Target: Dinitrogenase iron-molybdenum cofactor biosynthesis domain-containing protein

Target sequence: MRIAVTTSNGEKVDQHFGKATSFNIYDVEDGALKMVDLRQVESYCECEDGEPVEPNHKFKQDRFSKVKETIKDCEKLYTLQIGDVPKEKLEIVGIAVQECKCAIDKIPNCKGECK

Starting nanobody (VHH), numbered sequentially: EVQLVESGGGVVQPGGSLRLSCAASGFTSSDPFDYWYRQAAGIERELIAYITVLDSTYYVDSVKGRFTISRDNSENTMYLQMNSLRAEDTGLYYCARLDAAVFTGGRITEAHLHWGQGTLVTVSS

Predicted starting complex, target first:
């Protein structure tokens, strides 16, 4: 199983989907993570840190396509927070989405409770 | 024992090219991340490029378009092709390899890498 994680430090899921500029990519095998890629991307949101995510999507739709192509081989995305529209669009194309604030090393043994 | 050995450094004129090689031996893990770092005199060692298990590549802006990282897994060797060299590219060039056994959940830092000895590149203007 291949997963994408938005993280600033490789220790926790700690970045909002819209502000992330990279994805850590892991293969999950037999309860263990293997980091297989680190992919750079223009952030989905052009917001400054601390600014709310804007509701208007036109601009974000174009950036969403770039982000989607970046992680299209992943079965699941782990992210701190994601807006309802990009979450739904990812799930439509077969990428499950988990919002969490969890340690990345807990992901293989997390049965839906990533704390 | 694990070992990384760089070669291919030397003196080159501005605008010239060099190809660095990094031969790996003794590694028991498969599917590593491979890195090139450089260190100019008086400056800390800095990442310049990496290639992932999936052969995705990354370059810092100062070398993008001029340098190409590549790898031959059958020969357990990675390469850095350096074109259009500039005086600011002068420095020691290190290859490094991530041990896949230390990637789980942790931050990737220089302490998680196995390092080569370095090969000197001098671009004389």
């Amino acid at each position: 199983m291949r997963i994408a994680v938005t993280t600033s430090n490789g220790e926790k899921v700690d970045q909002h989907f819209g502000k992330a500029t990279s994805f850590n990519i892991y293969d999950v095998e037999d309860g263990a993570l293997k980091m297989v890629d680190l992919r750079q991307v223009e952030s989905y949101c052009e917001c400054e840190d601390g600014e709310p995510v804007e509701p208007n999507h036109k601009f974000k739709q174009d950036r969403f396509s770039k982000v989607k192509e970046t992680i299209k081989d992943c079965e699941k995305l782990y992210t701190l927070q994601i807006g309802d529209v990009p979450k739904e669009k990812l799930e439509i194309v077969g990428i499950a989405v988990q919002e969490c604030k969890c340690a990345i090393d807990k992901i293989p043994n997390c049965k839906g409770e990533c704390k | 024992e694990v070992q990384l050995v760089e070669s291919g450094g030397g003196v080159v004129q501005p605008g010239g090219s060099l190809r660095l090689s990094c031969a790996a031996s003794g590694f028991t893990s498969s599917d590593p991340f491979d890195y090139w770092y450089r260190q100019a005199a008086g400056i800390e060692r800095e990442l310049i490029a990496y290639i992932t298990v999936l052969d995705s590549t990354y370059y810092v802006d100062s070398v993008k378009g001029r340098f190409t990282i590549s790898r031959d897994n059958s020969e357990n060797t990675m390469y850095l092709q350096m074109n259009s060299l500039r005086a600011e590219d002068t420095g020691l060039y290190y290859c490094a390899r991530l041990d896949a056994a230390v990637f789980t959940g942790g931050r990737i830092t220089e302490a998680h890498l196995h390092w080569g000895q370095g090969t000197l590149v001098t671009v004389s203007s």

All structures here are modelled, and each mutation's effect on binding is computed, not measured.

## Step 1: Positions 54 and 107

The binder variant p.Leu54Tyr + p.Arg107Tyr comes out behind the starting design in the prediction. Originally, Leu54 rests against target Arg2, Val36 and Asp37, and Arg107 against target Asn9. The variant cannot be placed reliably, so its contacts are unknown. The starting design remains the parent.

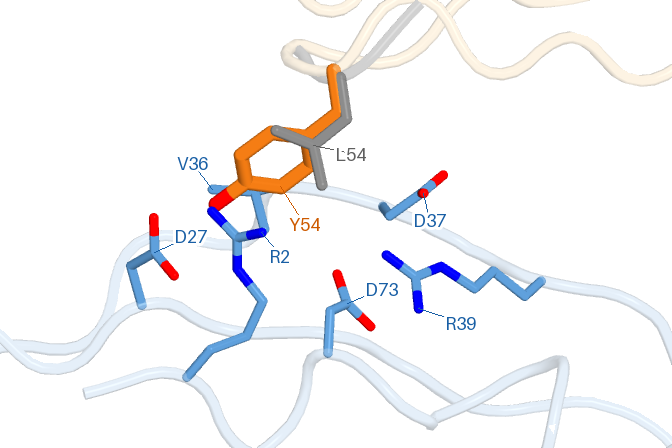
Binder p.Leu54Tyr is overlaid on the parent's pose near target Arg2, Val36 and Asp37, with the old side chain gray, the new one orange and the target blue. Throughout, dashed lines are the polar contacts of just the one model drawn; the discussion ignores those that don't recur across predictions.

## Step 2: Along CDR3

The combination p.Phe103Tyr + p.Gly106Thr + p.Ile108Val + p.Ala111Gly is computed to be favorable and becomes the parent. Gly106 had only a backbone hydrogen bond to target Gly10. Thr106 also bonds there, adds a backbone hydrogen bond to target Tyr26, and nestles against target Tyr26, Ile104 and Asp105. Binder Arg107 gains a salt bridge to target Glu11.

Target Met35 loses contact with binder position 103 but keeps 108, while 111 stays unengaged. CDR2 gives up hydrogen bonds to target Val36 and Leu38. Threonine plausibly drives the gain, though this step does not isolate it.

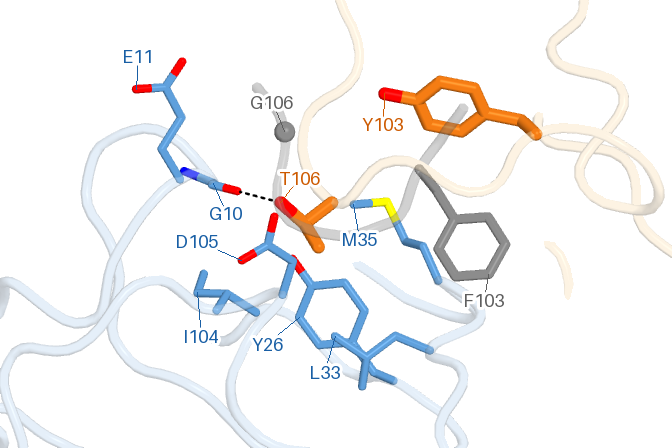
Mutations p.Gly106Thr + p.Phe103Tyr appear with target Gly10, Tyr26, Met35, Ile104 and Asp105.

## Step 3: Across the loops

By the score, p.Phe33Met + p.Ser56Asp + p.Tyr58Arg + p.Thr106Ser is far inferior and is dropped. No dependable complex emerges. The parent's Ser56 hydrogen-bonds to target Asp37, so aspartate could bring charge repulsion, while Ser106 lacks a methyl group that may help threonine pack.

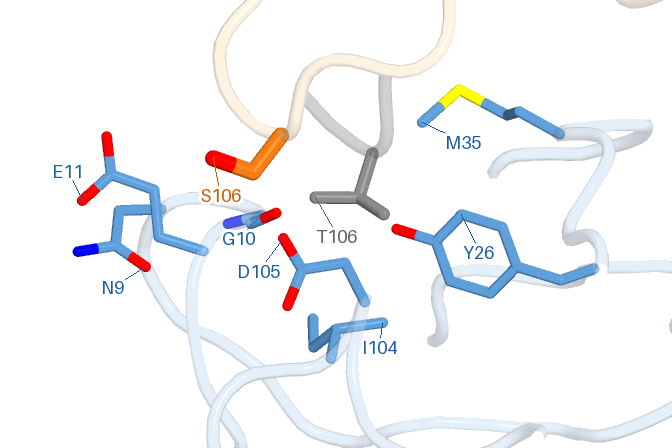
Mutation p.Thr106Ser is overlaid on the parent's pose beside target Gly10, Tyr26 and Ile104.

## Step 4: Position 33

Alone, p.Phe33Tyr comes out far behind in the prediction. Phe33 lies across the target strand from Met35 to Leu38. The added hydroxyl may be hard to accommodate there, although the model gives no trustworthy arrangement to confirm this.

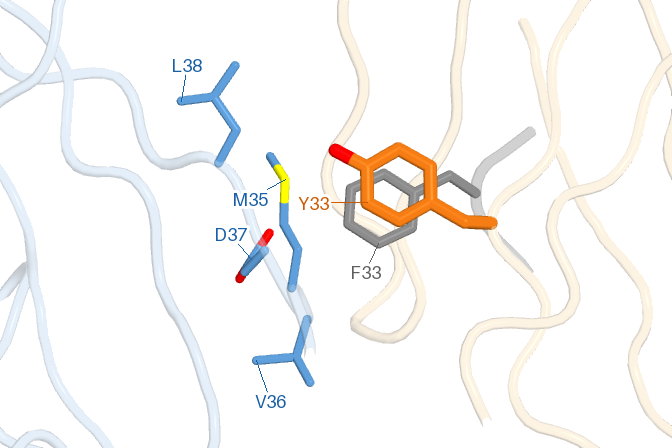
Mutation p.Phe33Tyr is shown with target Met35 through Leu38.

## Step 5: Positions 54 and 106

The pair p.Leu54Phe + p.Thr106Tyr is computed to be strongly unfavorable. In the parent, Leu54 meets target Val36 and Asp37, and Thr106 fits against target Tyr26, Ile104 and Asp105. Aromatic rings might crowd either site, but the variant's placement is uncertain.

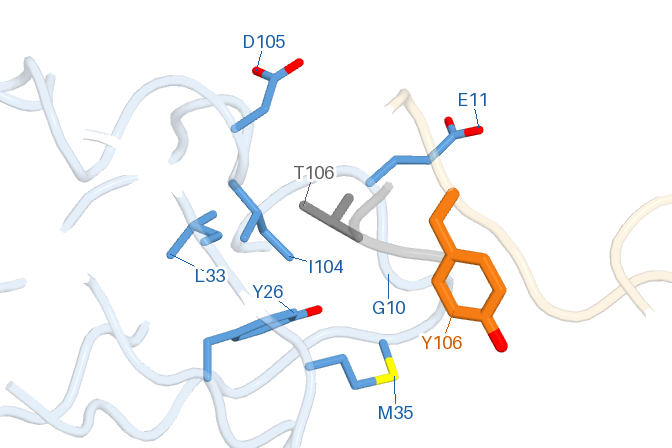
Mutation p.Thr106Tyr is superimposed on the parent's pose near target Tyr26, Ile104 and Asp105.

## Step 6: Methionine at 33

With p.Phe33Met alone, the design is far inferior by the score and has no reliable docking. This mutation could therefore suffice to explain step 3. As tyrosine also fares badly, the target strand seems to prefer a flat, wholly nonpolar ring.

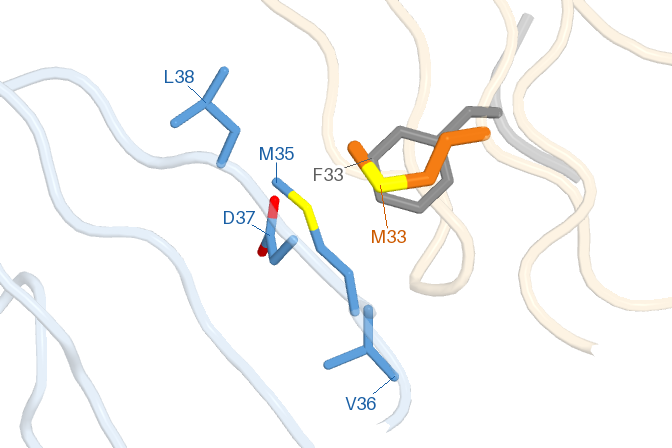
Mutation p.Phe33Met appears beside target Met35 through Leu38.

## Step 7: Positions 106 and 107

The prediction puts p.Thr106Gly + p.Arg107Tyr far behind the parent. The pair removes both threonine's side chain and the positive charge that pairs with target Glu11. Either loss could matter, and the new contacts are unresolved.

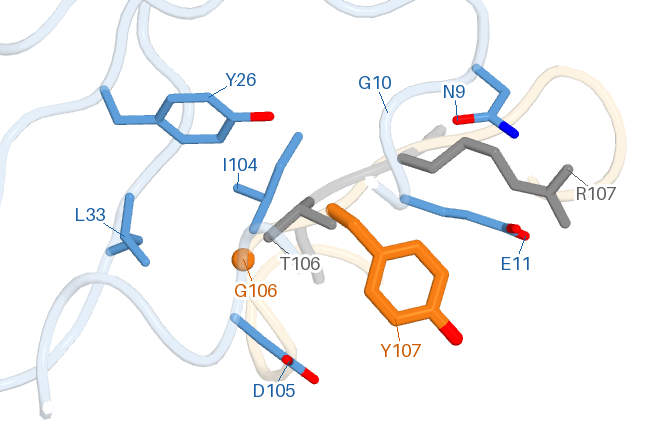
Mutations p.Thr106Gly + p.Arg107Tyr are shown with target Gly10, Glu11 and Tyr26.

## Step 8: Positions 31, 54, 58 and 107

Together, p.Asp31Glu + p.Leu54Phe + p.Tyr58Gln + p.Arg107Leu are computed to be highly unfavorable, with no settled pose. Leucine cannot replace Arg107's salt bridge to target Glu11, and glutamate lengthens the side chain paired with target Lys34. The ring against target Gln40 also goes, so blame cannot be assigned.

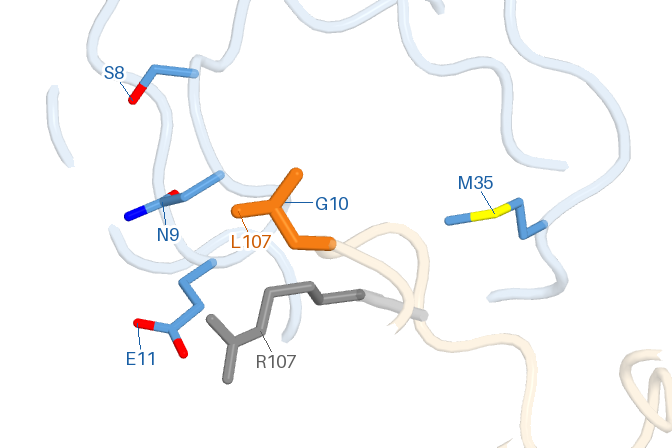
Mutation p.Arg107Leu is overlaid on the parent's pose near target Asn9, Gly10 and Glu11.

## Step 9: Positions 58 and 106

The variant p.Tyr58Phe + p.Thr106Gly is inferior by the score. Tyr58, which leans on target Gln40, loses only its hydroxyl, whereas binder position 106 loses its whole side chain. The latter seems the likelier cost, but the complex is too uncertain to tell.

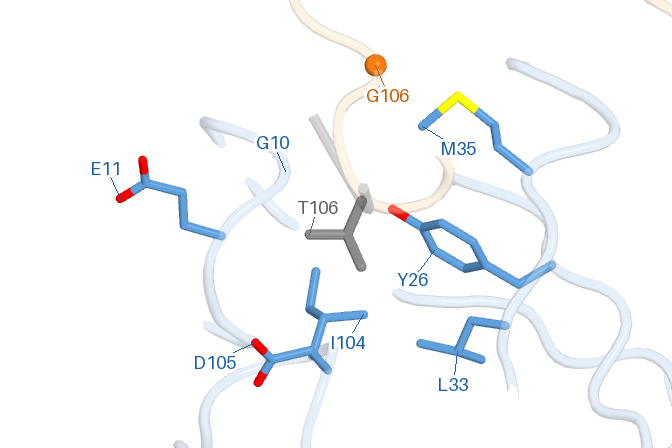
Mutation p.Thr106Gly is mapped onto the parent's pose by target Gly10, Tyr26 and Ile104.

## Step 10: Within CDR3

The set p.Val102Leu + p.Tyr103Phe + p.Thr106Gly + p.Arg107Tyr comes out far behind in the prediction. Binder Val102 and Tyr103 have no consistent target contact, and changing them does not rescue the pair from step 7. Again, no credible pose results.

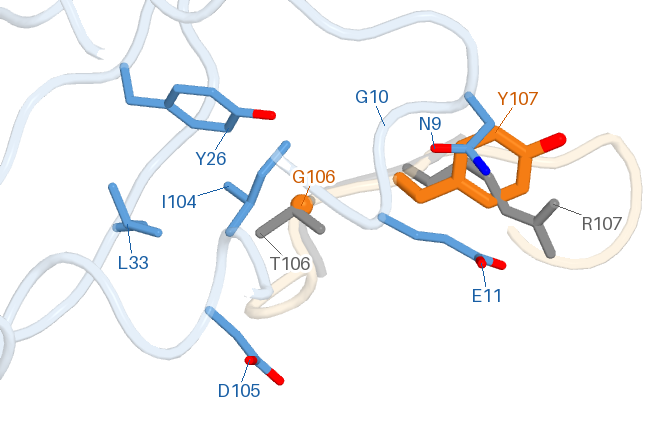
Mutations p.Thr106Gly + p.Arg107Tyr appear with target Asn9, Gly10, Glu11 and Tyr26.

## Step 11: Position 32

The single mutation p.Pro32Tyr is superior by the score and is carried forward. Neither residue holds a steady contact with the target, though binder Val53 regains its backbone hydrogen bond to target Val36. The benefit may be indirect: replacing a rigid proline could let CDR1 settle differently around binder Asp31 and Phe33.

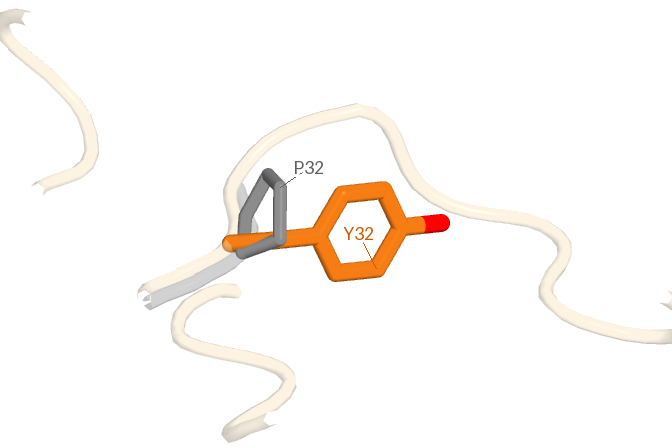
Mutation p.Pro32Tyr is shown with no target residue near enough to draw.

## Step 12: Positions 53 and 56

Against the new parent, p.Val53Met + p.Ser56Trp is computed to be very unfavorable. Val53 sits on target Val36, and Ser56 hydrogen-bonds to target Asp37. Swapping that small hydroxyl for a bulky indole is a plausible cause, though no reliable structure shows it.

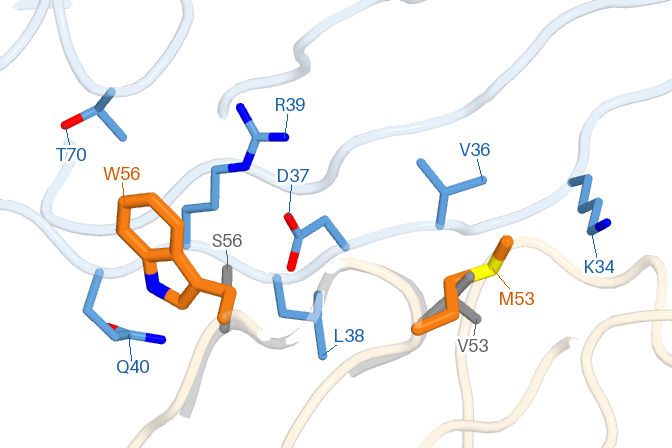
Mutations p.Val53Met + p.Ser56Trp appear beside target Val36, Asp37 and Leu38.

## Step 13: Position 98

In the prediction, p.Leu98Gln comes out behind. Neither residue steadily contacts the target, yet binder Thr106 loses its hydrogen bond to target Tyr26 and its packing on target Ile104 and Asp105. New CDR2 contacts with target Leu38 and Arg39 apparently do not compensate. Leucine may support the shape of CDR3.

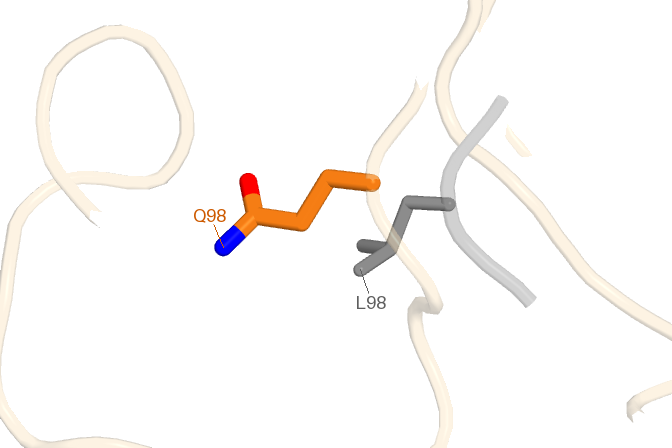
Mutation p.Leu98Gln is shown with no target residue within drawing range.

## Step 14: Positions 31, 54, 56 and 100

The variant p.Asp31Trp + p.Leu54His + p.Ser56Arg + p.Ala100Tyr is far inferior by the score. It removes the acid paired with target Lys34, replaces Leu54 and Ser56 beside target Asp37, and enlarges a residue that grazes target Lys34 and Met35. With no clear pose, these effects cannot be separated.

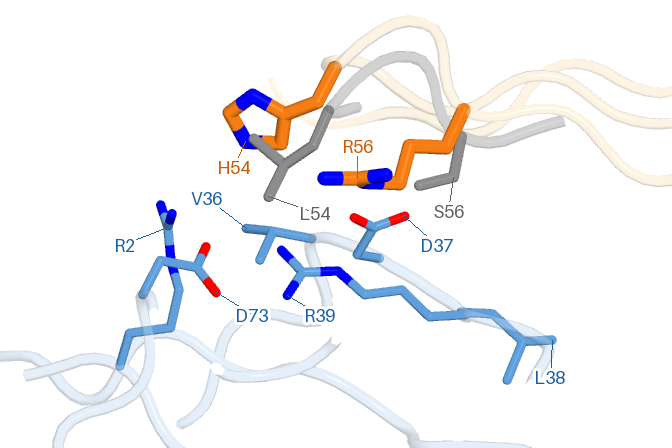
Mutations p.Leu54His + p.Ser56Arg are overlaid on the parent's pose near target Val36, Asp37 and Arg39.

## Step 15: Position 106

By itself, p.Thr106Gly is computed to be strongly unfavorable. Threonine's hydrogen bonds and its packing on target Tyr26, Ile104 and Asp105 disappear, leaving glycine just brushing the target's Asn9 to Glu11 loop. Binder Arg107 also slips off target Gly10. This isolates the value of Thr106 and supports the reading of step 2.

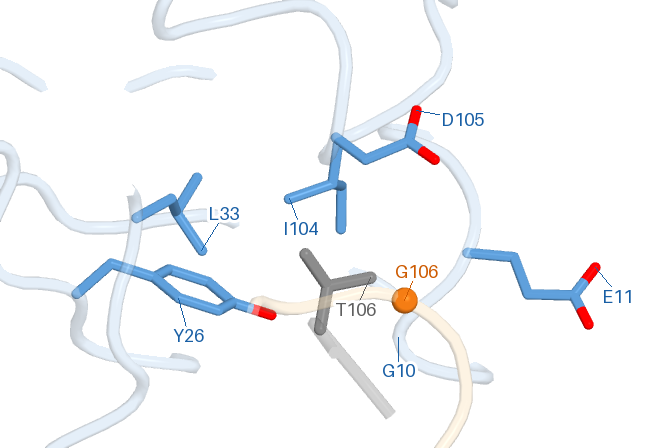
Mutation p.Thr106Gly appears with target Gly10, Tyr26, Ile104 and Asp105.

## Step 16: Positions 50 and 53

The pair p.Tyr50Ile + p.Val53Met comes out ahead in the prediction and becomes the parent. Ile50 only skims target Leu38, where tyrosine packed, but binder Thr52 and Tyr58 now meet that leucine, and the backbone of binder Tyr59 hydrogen-bonds to target Gln40. Met53 stays against target Val36, although binder positions 53 and 54 lose their backbone bonds to it.

The smaller residue at 50 may let CDR2 reseat, but neither mutation is tested alone. Methionine's acceptance here points toward Trp56 as the problem in step 12.

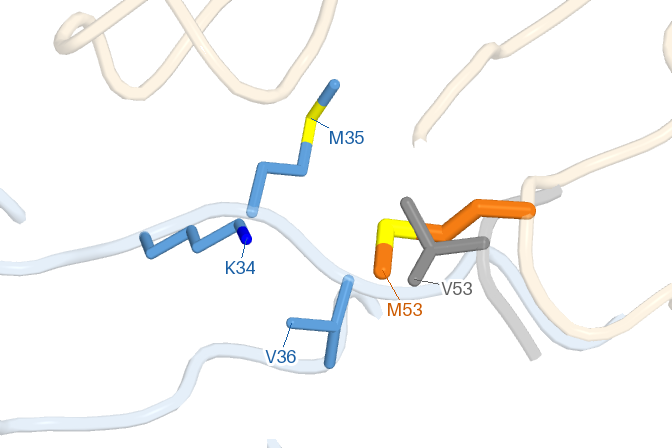
Mutation p.Val53Met is shown beside target Lys34, Met35 and Val36.

## Step 17: Position 105

By the score, p.Gly105Tyr is far inferior. Glycine lightly touches target Met35, and tyrosine makes only glancing contact with target Tyr26, Leu33 and Met35. Meanwhile, binder Thr106 loses its bond to target Gly10, and binder Val108 leaves target Met35. The loop may need glycine's small size or flexibility.

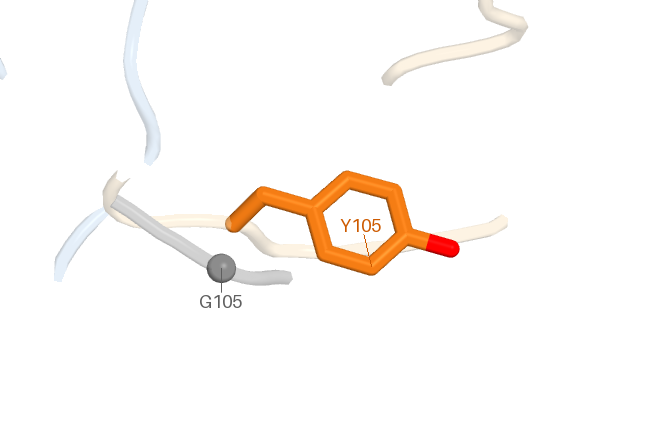
Mutation p.Gly105Tyr appears with no target residue close enough to include.

## Step 18: CDR2 and CDR3

The combination p.Leu54Arg + p.Thr57Asn + p.Gly105Val + p.Arg107Asn is computed to be highly unfavorable. Its pose is indeterminate. Possible costs include a charge where Leu54 packed on target Val36, a stiffer loop at binder position 105, and loss of the salt bridge to target Glu11.

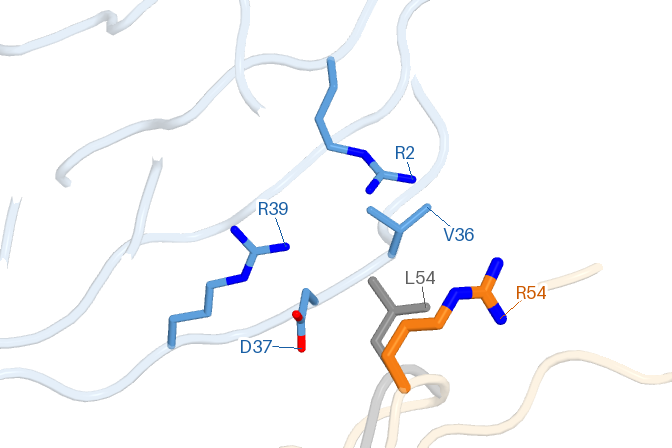
Mutation p.Leu54Arg is superimposed on the parent's pose near target Arg2, Val36, Asp37 and Arg39.

## Step 19: Positions 31, 56, 57 and 104

The prediction leaves p.Asp31Ile + p.Ser56Asn + p.Thr57Ile + p.Thr104Tyr far behind, and the parent stands. Isoleucine cannot form Asp31's salt bridge to target Lys34, and asparagine may not reproduce Ser56's bond to target Asp37. Both threonines have only marginal contacts in the parent, and the variant cannot be positioned with confidence.

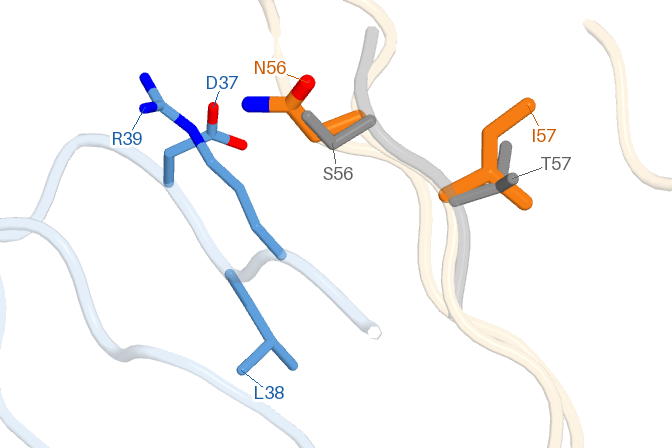
Mutations p.Ser56Asn + p.Thr57Ile are overlaid on the parent's pose by target Asp37, Leu38 and Arg39.

## The resulting design

The best design overall comes from step 16: EVQLVESGGGVVQPGGSLRLSCAASGFTSSDYFDYWYRQAAGIERELIAIITMLDSTYYVDSVKGRFTISRDNSENTMYLQMNSLRAEDTGLYYCARLDAAVYTGTRVTEGHLHWGQGTLVTVSS

It carries p.Pro32Tyr + p.Tyr50Ile + p.Val53Met + p.Phe103Tyr + p.Gly106Thr + p.Ile108Val + p.Ala111Gly. It comes out far ahead of the start in the prediction, and its interface is modelled with moderate confidence.

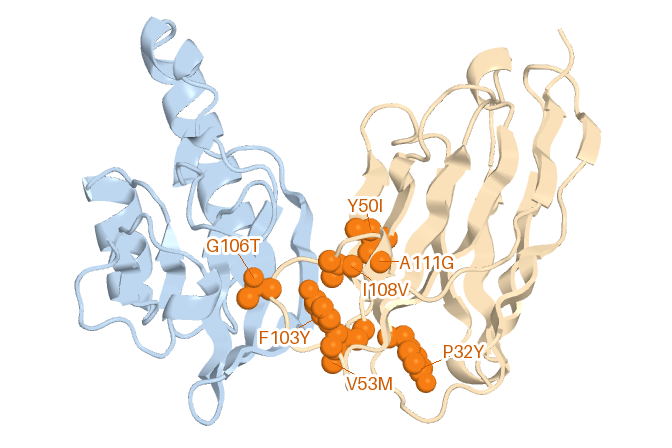
The whole final complex shows the target in pale blue, the binder in pale orange, and side chains that differ from the start as orange spheres.

## What the target asks of a binder

The predictions favor a binder that covers two patches. Along the target strand from Lys34 to Gln40, they favor phenylalanine at binder position 33. The best design also packs nonpolar Met53 and Leu54 on target Val36, Val108 on target Met35, and the Tyr58 ring on target Leu38 and Gln40. It offers small hydroxyl residues, Thr52 and Ser56, to target Asp37, and acidic Asp31 to target Lys34. Apart from Phe33, these preferences rest on modelled contacts and combined mutations.

At the second patch, the predictions favor threonine at binder position 106, which combines hydrogen bonding and compact packing among target Gly10, Tyr26, Ile104 and Asp105. Beside it, positively charged binder Arg107 pairs with target Glu11, though its contribution is never isolated.

Binder residues with little direct contact matter too: the predictions prefer Tyr32 to proline, Leu98 to glutamine and Gly105 to tyrosine. They argue against tyrosine or methionine at binder position 33 and glycine at 106 and, more tentatively, against larger residues at 54 or 56 and giving up either salt bridge.